Binder design against a viral 30S ribosomal protein S21

Target, viral 30S ribosomal protein S21: MKYNAMIKRLQRRGLTKEDIAKVVAAKEKKAAENLAREAVYLGILNKERVHKYLAYEHRQLIKEGRRESCKQRKRRLRKEYLAKKRAA

Starting minibinder: MSESLEELFEELREEASDDPEAVALVEEMEGFAEEGRPREAYKAARRLFKHAERKFDESDDREVFRRAIRIFDKVVEIMIELTKEIEEELEQ

Modelled complex:
Amino acid sequence: MKYNAMIKRLQRRGLTKEDIAKVVAAKEKKAAENLAREAVYLGILNKERVHKYLAYEHRQLIKEGRRESCKQRKRRLRKEYLAKKRAA
Amino acid sequence: MSESLEELFEELREEASDDPEAVALVEEMEGFAEEGRPREAYKAARRLFKHAERKFDESDDREVFRRAIRIFDKVVEIMIELTKEIEEELEQ
Repeated sequence: MKYNAMIKRLQRRGLTKEDIAKVVAAKEKKAAENLAREAVYLGILNKERVHKYLAYEHRQLIKEGRRESCKQRKRRLRKEYLAKKRAA
Repeated sequence: MSESLEELFEELREEASDDPEAVALVEEMEGFAEEGRPREAYKAARRLFKHAERKFDESDDREVFRRAIRIFDKVVEIMIELTKEIEEELEQ
């Protein structure tokens, strides 16, 4: 990253080259930390998108009759349990 | 450029192969990484993420959705590796 304007302002304020280098290094470190935080955040956002898409896909498959809903599954399992109980 | 980055770029290029705009961004990103310019590579990765985000948001096609998700995953992995390179450059 370029810091030319900041360096010139600090020079006019009388900071030494050593002090200016420390300020630039601190800015670079902060910028790198922000990039790392962004990458982590985008990973979290992507996981949320995956979950939302899978939920959408599940609903579409139920509408198309290609997947059993949770309520349908519970009803089917209940029926199977009761049938087994009567046969015993 | 690390071996893990090289592998990620190859995988990303394959996922993006049918989208010329995405391929161009992968090539730009890889070029910057090879030149030892990880900050510029990261910025290219950010643009590719936004490109994939637009395709994800605009599409009803399941295959387009799944490909965008795989691109998201690879771009994030690359971004994380690039931040490690940036941090290593700052540590002396």

All structures and binding effects here are computed estimates that only experiments could confirm.

Trial 1 made R62L, D73E and I86G in the binder's fourth helix. Arg62 had rested on target Tyr53 near the like-charged target Arg66, Asp73 had hydrogen-bonded to target Asn46, and Ile86 had grazed target Ala32 and Leu35. Predicted affinity was severely compromised. No reliable binding arrangement emerged, leaving the cause open, though glycine tends to destabilize helices.

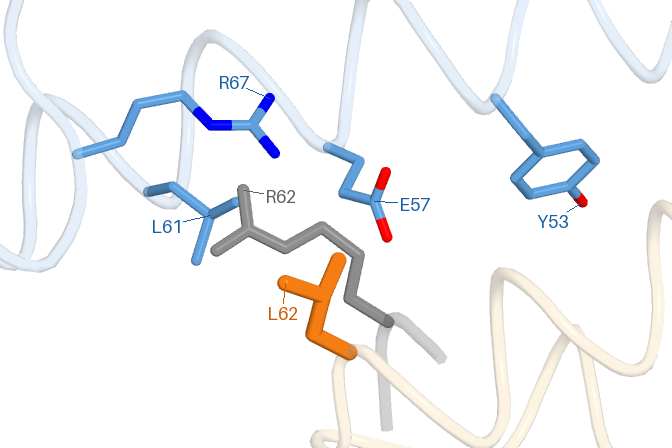
R62L near target Tyr53, Glu57 and Leu61, with the old side chain gray, the new one orange and target residues blue. Dashes in these pictures mark polar contacts in a single prediction; the discussion ignores those that don't recur across predictions.

Trial 2 tested F65K, R66K and L90E, also in helix 4. Binder Phe65 and Arg66 had flanked target Tyr53, Arg66 also forming a salt bridge with target Glu57, while Leu90 had touched target Glu28. The set roughly matched the starting design in predicted binding. Both lysines still lay against the tyrosine and the bridge survived, suggesting that their long carbon chains were adequate substitutes. Binder Glu90 stayed beside target Glu28 despite their like charges.

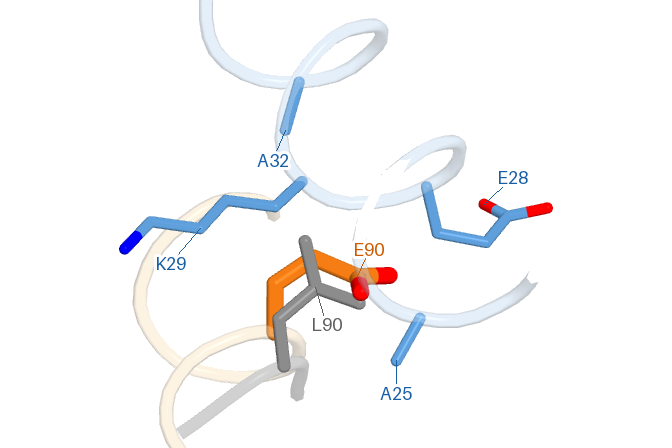
L90E beside target Ala25, Glu28, Lys29 and Ala32.

Trial 3 built R46N, F49L and I69L into the starting design. In binder helix 3, Arg46 had paired with target Glu38 and Phe49 had covered target Leu42; in helix 4, Ile69 had met target Val50 and Tyr53. The variant was predicted to be a far weaker binder. It could not be placed reliably, and losing a charge pair or an aromatic ring may have contributed.

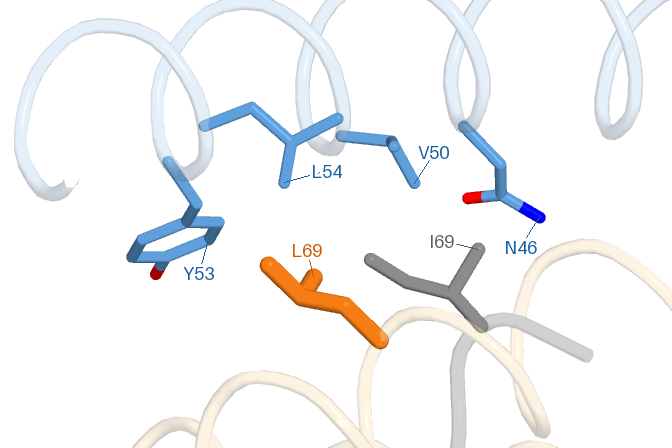
I69L among target Asn46, Val50, Tyr53 and Leu54.

Trial 4 introduced E53Y, R62E and V76Y. Binder Glu53 had formed a salt bridge with target Arg49, Arg62 had leaned on target Tyr53, and Val76 had sat against target Leu42 and Gly43. Modelled affinity fell sharply, and the complex had no dependable geometry. The mutations removed a charge pair, put an acid near target Glu57 and brought a large ring to a probably tight spot, any of which could have hurt.

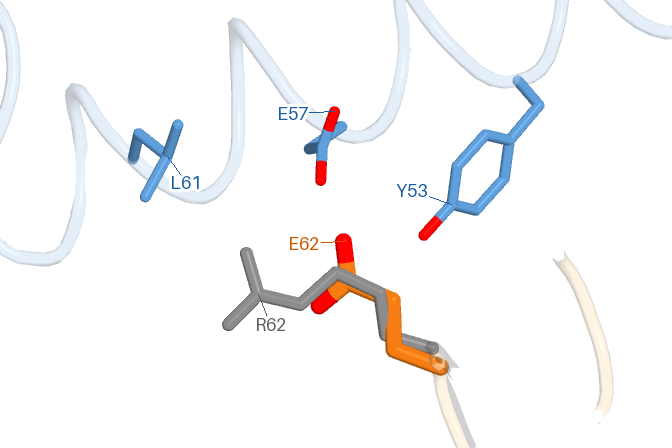
R62E near target Tyr53, Glu57 and Leu61, with the variant laid onto the earlier design's pose.

Trial 5 combined Y42F, I69L and E87M. Binder Tyr42, in helix 3, had contacted and hydrogen-bonded to target Leu35 and Glu38. Ile69 had touched target Val50 and Tyr53, and Glu87, in helix 4, had scarcely reached target Ala32 and Ala36. The set outperformed the starting design in the predictions and became the best design so far.

Binder Phe42 kept both neighbors without the hydrogen bonds, Leu69 added target Arg49, and Met87 settled against target Ala32 and Glu33. Wider nonpolar contact plausibly outweighed the lost bonds, which included that from binder Asp73 to target Asn46. I69L had also appeared in trial 3, a reminder that a set's outcome need not describe each member.

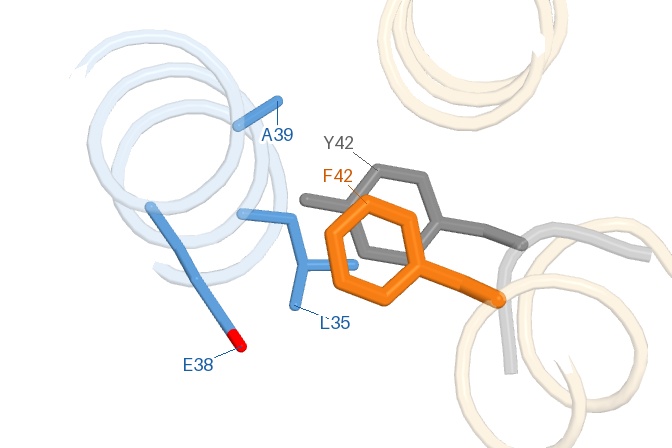
Y42F beside target Leu35, Glu38 and Ala39.

Trial 6 built F42W, R46W and M87L into this new design. Binder Phe42 had lain on target Leu35 and Glu38, Arg46 had bridged to that glutamate, and Met87 had touched target Ala32 and Glu33. The variant was predicted to bind much more weakly, with no trustworthy pose. Losing the bridge or shortening the side chain at binder position 87 were possible causes.

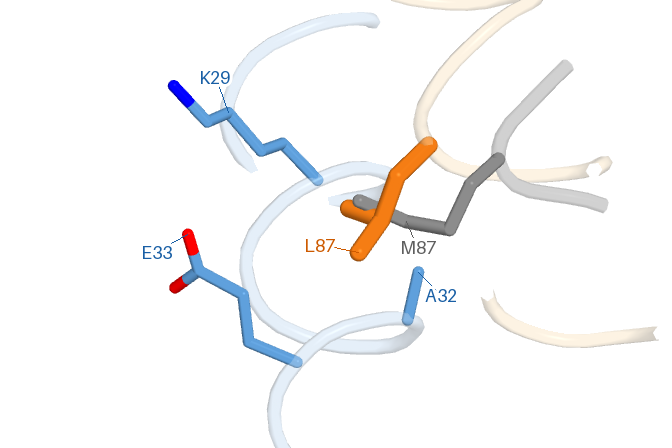
M87L near target Lys29, Ala32 and Glu33.

Trial 7 introduced F49Q, L69I and I86D. Binder Phe49 had contacted target Leu42 and Asn46, Leu69 had spanned target Arg49, Val50 and Tyr53, and Ile86 had brushed target Ala32 and Leu35. Predicted affinity was badly compromised, and the binder's placement was uncertain. Two mutations put polar groups near target leucines, which may have been costly, while the third undid a change from trial 5.

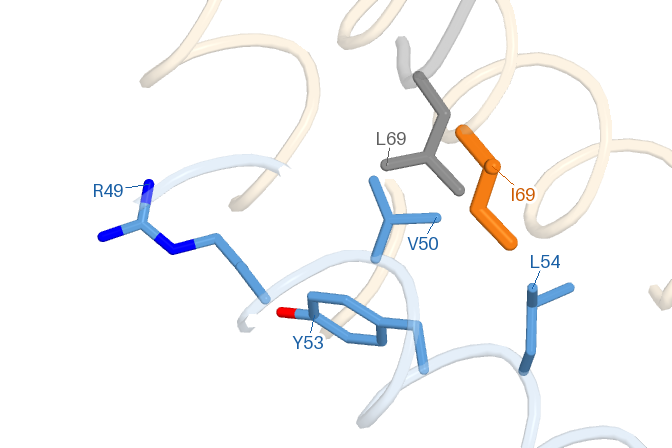
L69I among target Arg49, Val50, Tyr53 and Leu54.

Trial 8 tested R66Y, D73E and M87L. Binder Arg66 had engaged target Tyr53 and Glu57, Asp73 had only skimmed target Asn46, and Met87 had reached target Ala32 and Glu33. In the predictions, the set fell far short of the best design so far.

Binder Tyr66 replaced the salt bridge to target Glu57 with a hydrogen bond, Glu73 remained marginal, and Leu87 lost target Glu33. Elsewhere, binder Arg62 lost a bridge to target Glu64, and contacts with target Asn46 thinned. Having also featured in trial 6, M87L was a suspect, though never tested alone.

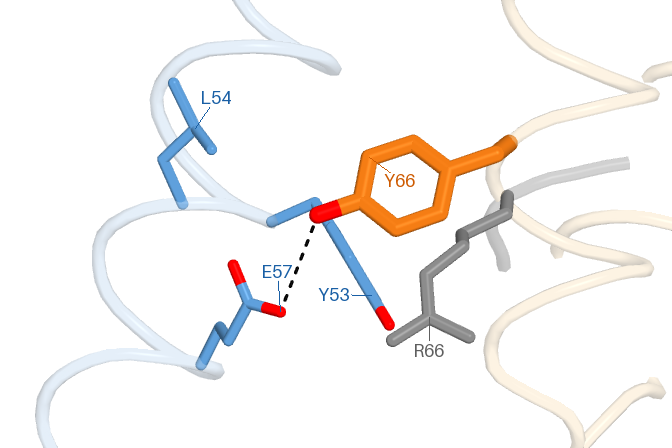
R66Y beside target Tyr53, Leu54 and Glu57.

Trial 9 built F72Q, D73A and T83V into helix 4. Binder Phe72 had lain against target Asn46 and Arg49, Asp73 had hardly met Asn46, and Thr83 had faced target Leu35 and Ala36. The variant was the stronger predicted binder and became the best design so far.

Binder Gln72 hydrogen-bonded to target Asn46, Ala73 stayed peripheral, and Val83 kept threonine's neighbors. Binder Met79 also gained target Ala39, and the backbones of binder Arg62 and Leu69 gained hydrogen bonds to the target. The likely benefit was a better chemical match, with an amide facing an amide and a nonpolar valine facing leucine and alanine.

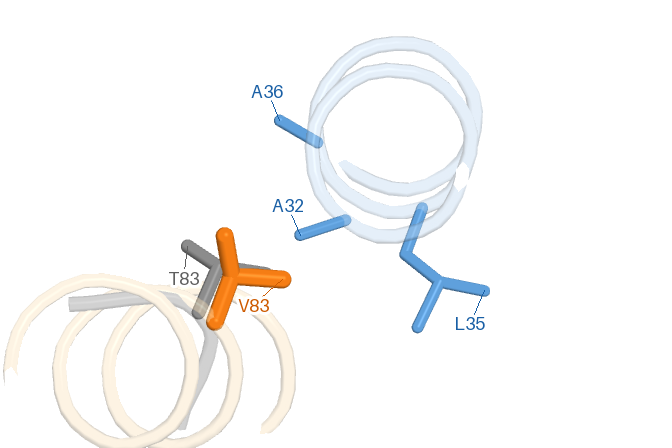
T83V against target Ala32, Leu35 and Ala36.

Trial 10 introduced R46N, A73Y and V76N. Binder Arg46 had bridged to target Glu38, Ala73 had grazed target Asn46, and Val76 had fitted against target Leu42 and Gly43. Predicted affinity was reduced. Binder Asn46 hydrogen-bonded to target Glu38, Asn76 bonded to the backbone of target Ala39, and Tyr73 added little. The new bonds apparently did not repay the loss of a charge pair and a nonpolar fit.

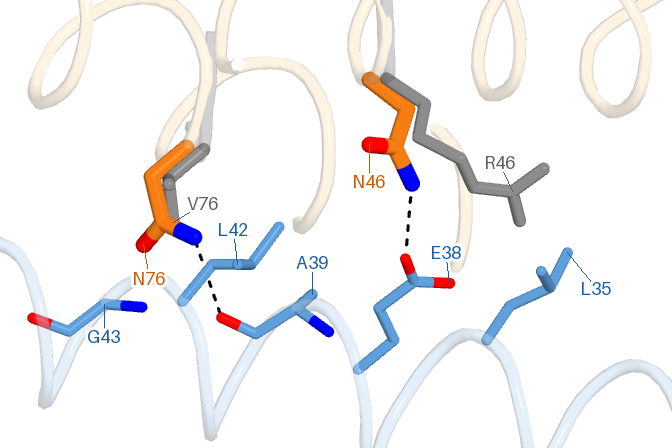
V76N and R46N near target Leu35, Glu38, Ala39, Leu42 and Gly43.

Trial 11 tested F42M, L69V and M79V. Binder Phe42 had touched target Leu35 and Glu38, Leu69 had covered target Arg49, Val50 and Tyr53, and Met79, in helix 4, had reached target Ala39 and Leu42. The set greatly underperformed the best design so far in modelled binding. Binder Met42 added target Ala39, but Val69 kept only target Val50 and Val79 only Ala39. The valines were probably too short to fill these spaces.

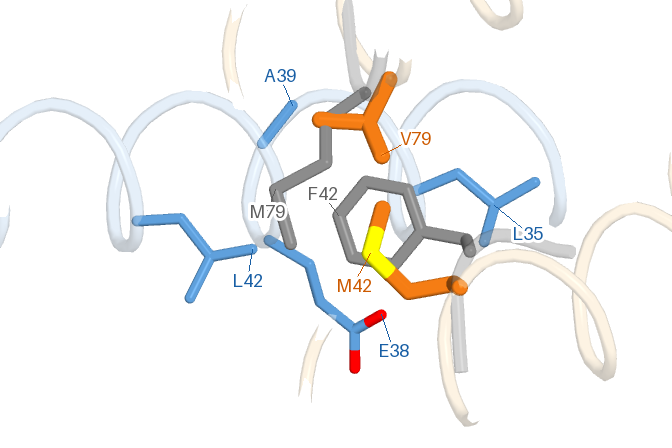
F42M and M79V near target Leu35, Glu38, Ala39 and Leu42, with the old binder laid onto the new pose.

Trial 12 made S17G, F42W and M87F. Binder Ser17, in helix 1, had no lasting target contact, Phe42 had met target Leu35 and Glu38, and Met87 had met target Ala32 and Glu33. The variant was predicted to be neither stronger nor weaker. Binder Gly17 stayed off the interface, Trp42 added target Ala39 and a hydrogen bond to Glu38, and Phe87 kept methionine's partners. Both sites seemed to have room for large rings, so tryptophan at 42 was unlikely to explain trial 6 by itself.

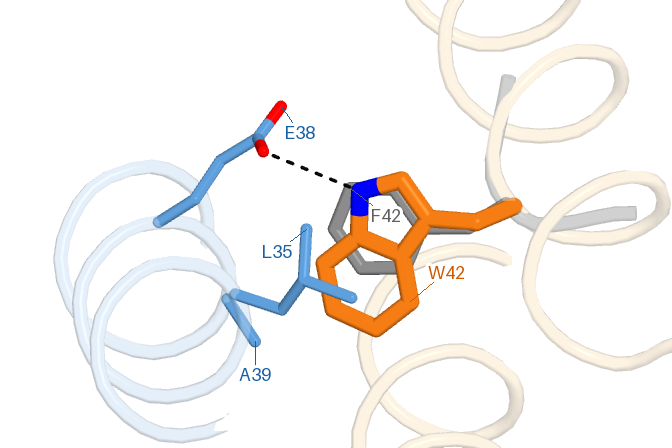
F42W beside target Leu35, Glu38 and Ala39.

Trial 13 introduced A73E, V83L and M87F. Binder Ala73 had been just within reach of target Asn46, Val83 had touched target Leu35 and Ala36, and Met87 had touched target Ala32 and Glu33. Predicted affinity was essentially conserved. Each replacement kept the same neighbors, suggesting that this alanine-rich stretch of the target accepted extra bulk without rewarding it. Glutamate at binder position 73 also became a less likely cause of the earlier losses.

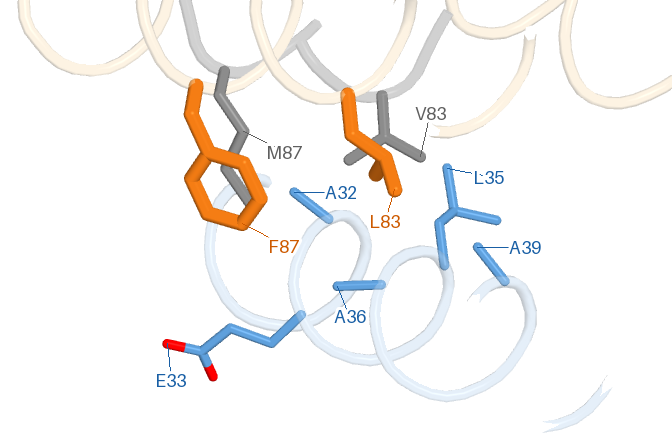
V83L and M87F along target Ala32, Glu33, Leu35, Ala36 and Ala39.

Trial 14 tested F65M, R66Y and L69M. All three original binder residues had touched target Tyr53, with Arg66 also bridging to target Glu57 and Leu69 reaching target Arg49 and Val50. The set about matched the best design so far in the predictions. Both methionines preserved the side-chain contacts, and binder Tyr66 added target Leu54 while hydrogen-bonding to Glu57. The salt bridge thus appeared replaceable here, although one gained between binder Asp57 and target Arg49 may have compensated.

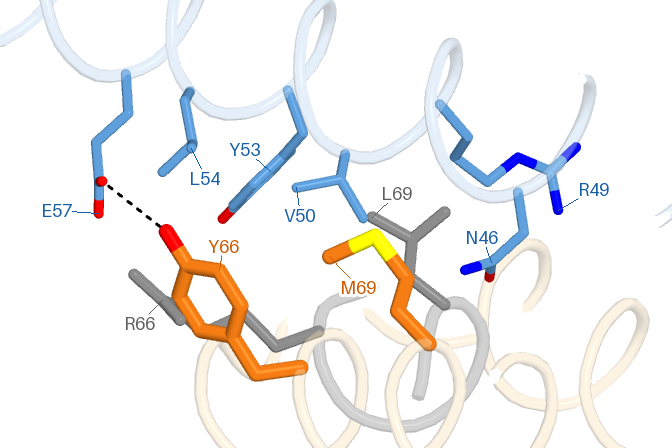
L69M and R66Y near target Asn46, Arg49, Val50, Tyr53, Leu54 and Glu57.

Trial 15 made R62Q, L69F and L90I. Binder Arg62 had engaged target Tyr53 and Glu64, Leu69 had covered target Arg49, Val50 and Tyr53, and Leu90 had touched target Glu28 and Lys29. The variant was expected to bind about equally well. Binder Phe69 kept leucine's contacts, and Ile90 met target Ala25 and Glu28. Gln62 hydrogen-bonded to target Glu57, giving up both the bridge to Glu64 and the like charge near target Arg66, perhaps an even trade.

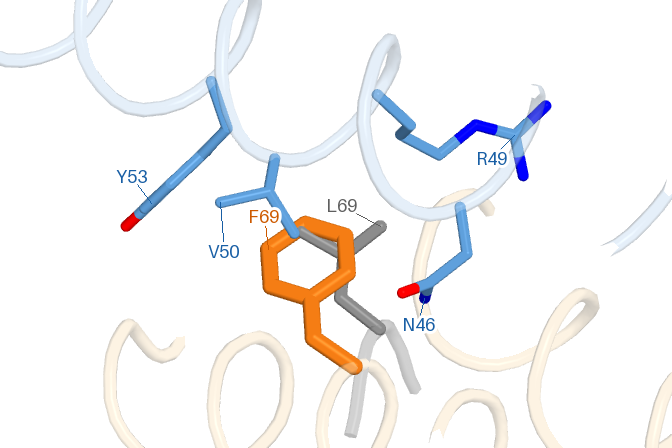
L69F among target Asn46, Arg49, Val50 and Tyr53.

Trial 16 introduced F49Y, F65K and L90I. Binder Phe49 had rested on target Leu42, Phe65 on target Tyr53, and Leu90 on target Glu28 and Lys29. Predicted affinity improved, and this became the best design so far.

Binder Tyr49 added a hydrogen bond to the backbone of target Leu42, Lys65 kept Tyr53, and Ile90 kept only Glu28. Nearby, binder Asp57 bridged to target Arg49, and binder Phe56 met target Tyr53 as binder Arg62 and Arg66 left it. The gain may have been spread across these adjustments.

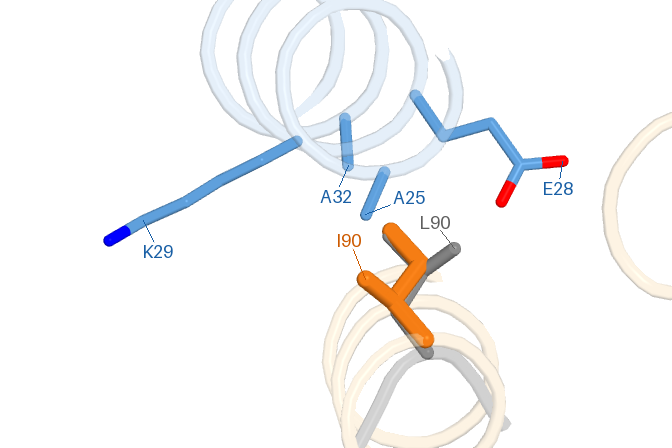
L90I beside target Ala25, Glu28, Lys29 and Ala32.

Trial 17 tested Y49F, E53D and E63R. Binder Tyr49 had touched and hydrogen-bonded to target Leu42, Glu53 had paired with target Arg49, and Glu63, in helix 4, had no persistent partner. The set was level with the best design so far in computed binding. Binder Phe49 lost the bond but kept the leucine, Asp53 preserved the bridge, and Arg63 found no partner either. The tyrosine hydroxyl therefore seemed insufficient to explain the previous gain.

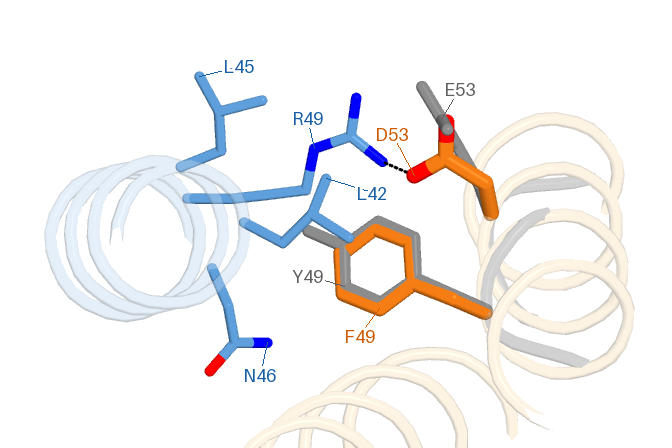
Y49F and E53D near target Leu42, Leu45, Asn46 and Arg49.

Trial 18 made F42R, E53D and I90L. Binder Phe42 had lain on target Leu35 and Glu38, Glu53 had bridged to target Arg49, and Ile90 had touched target Glu28. The variant was predicted to be neither the stronger nor the weaker binder. Binder Arg42 kept both neighbors, added target Asn34 and formed a salt bridge with Glu38, so its long chain and charge plausibly stood in for the ring. Asp53 again held its bridge, and Leu90 added target Ala25 and Lys29 without evident benefit.

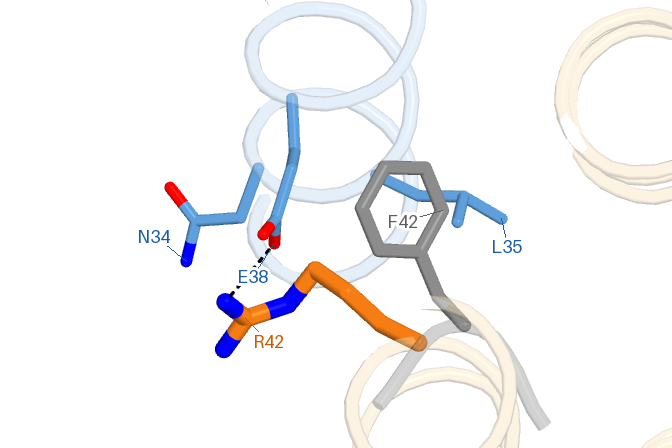
F42R beside target Asn34, Leu35 and Glu38, with the old binder laid onto the new pose.

Trial 19 introduced Y49H, K65L and I90S. Binder Tyr49 had engaged target Leu42, Lys65 had lain along target Tyr53, and Ile90 had met target Glu28. Modelled affinity was compromised. Binder His49 kept the leucine contact but hydrogen-bonded to target Asn46, while binder Gln72 lost its side-chain bond to that residue. Leu65 kept the tyrosine, and Ser90 had no stable contact. Disturbed bonding around target Asn46 and the loss of an edge contact were both plausible causes.

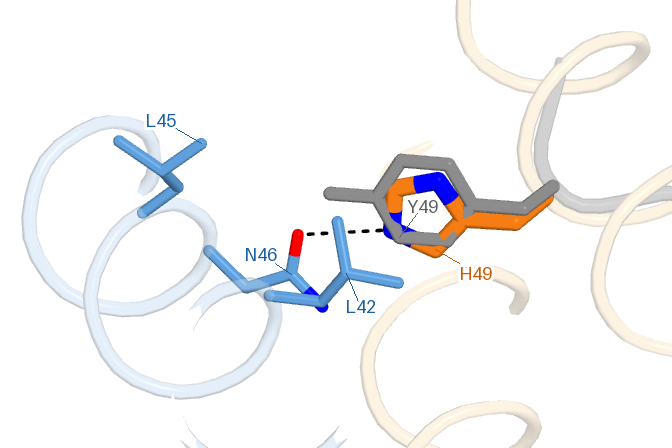
Y49H near target Leu42, Leu45 and Asn46.

The best design overall came from trial 16 and carried Y42F, F49Y, F65K, I69L, F72Q, D73A, T83V, E87M and L90I. It was predicted to bind far better than the starting design, with a confidently modelled interface.

Final design: MSESLEELFEELREEASDDPEAVALVEEMEGFAEEGRPREAFKAARRLYKHAERKFDESDDREVKRRALRIQAKVVEIMIELVKEIMEEIEQ

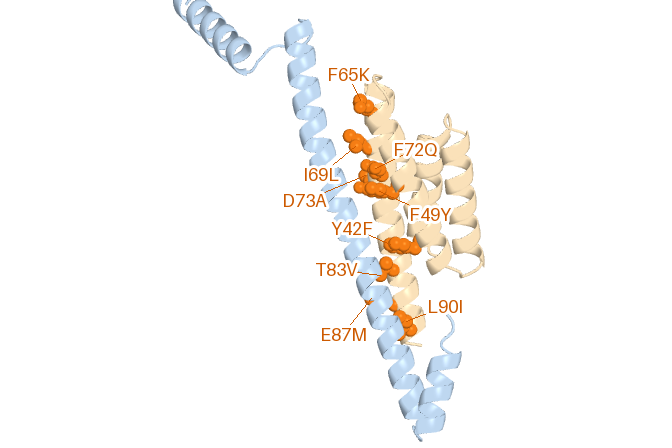
The final complex, with the target pale blue, the binder pale orange and side chains that differ from the start as orange spheres.

Although no mutation was tested alone, the predictions favored a nonpolar strip along binder helix 4. It comprised leucine, methionine or phenylalanine at 69 against target Val50 and Tyr53, valine at 76 against target Leu42 and Gly43, methionine at 79 against target Ala39 and Leu42, valine or leucine at 83 against target Leu35 and Ala36, and methionine or phenylalanine at 87 against target Ala32 and Glu33. On helix 3, they favored phenylalanine or tyrosine at 49 over target Leu42, and phenylalanine, tryptophan or arginine at 42 over target Leu35 and Glu38.

The favored polar partners were binder Arg46 for target Glu38, acids at binder positions 53 and 57 for target Arg49, binder Gln72 for target Asn46, and a basic or hydrogen-bonding side chain at binder position 66 for target Glu57. Binder positions 65, 73 and 90 appeared more forgiving. The predictions argued against sets that replaced binder Arg46 or Val76, put valine at 69 and 79, removed the six-membered ring at 49, or placed leucine at 87, glycine or aspartate at 86, or leucine or glutamate at 62.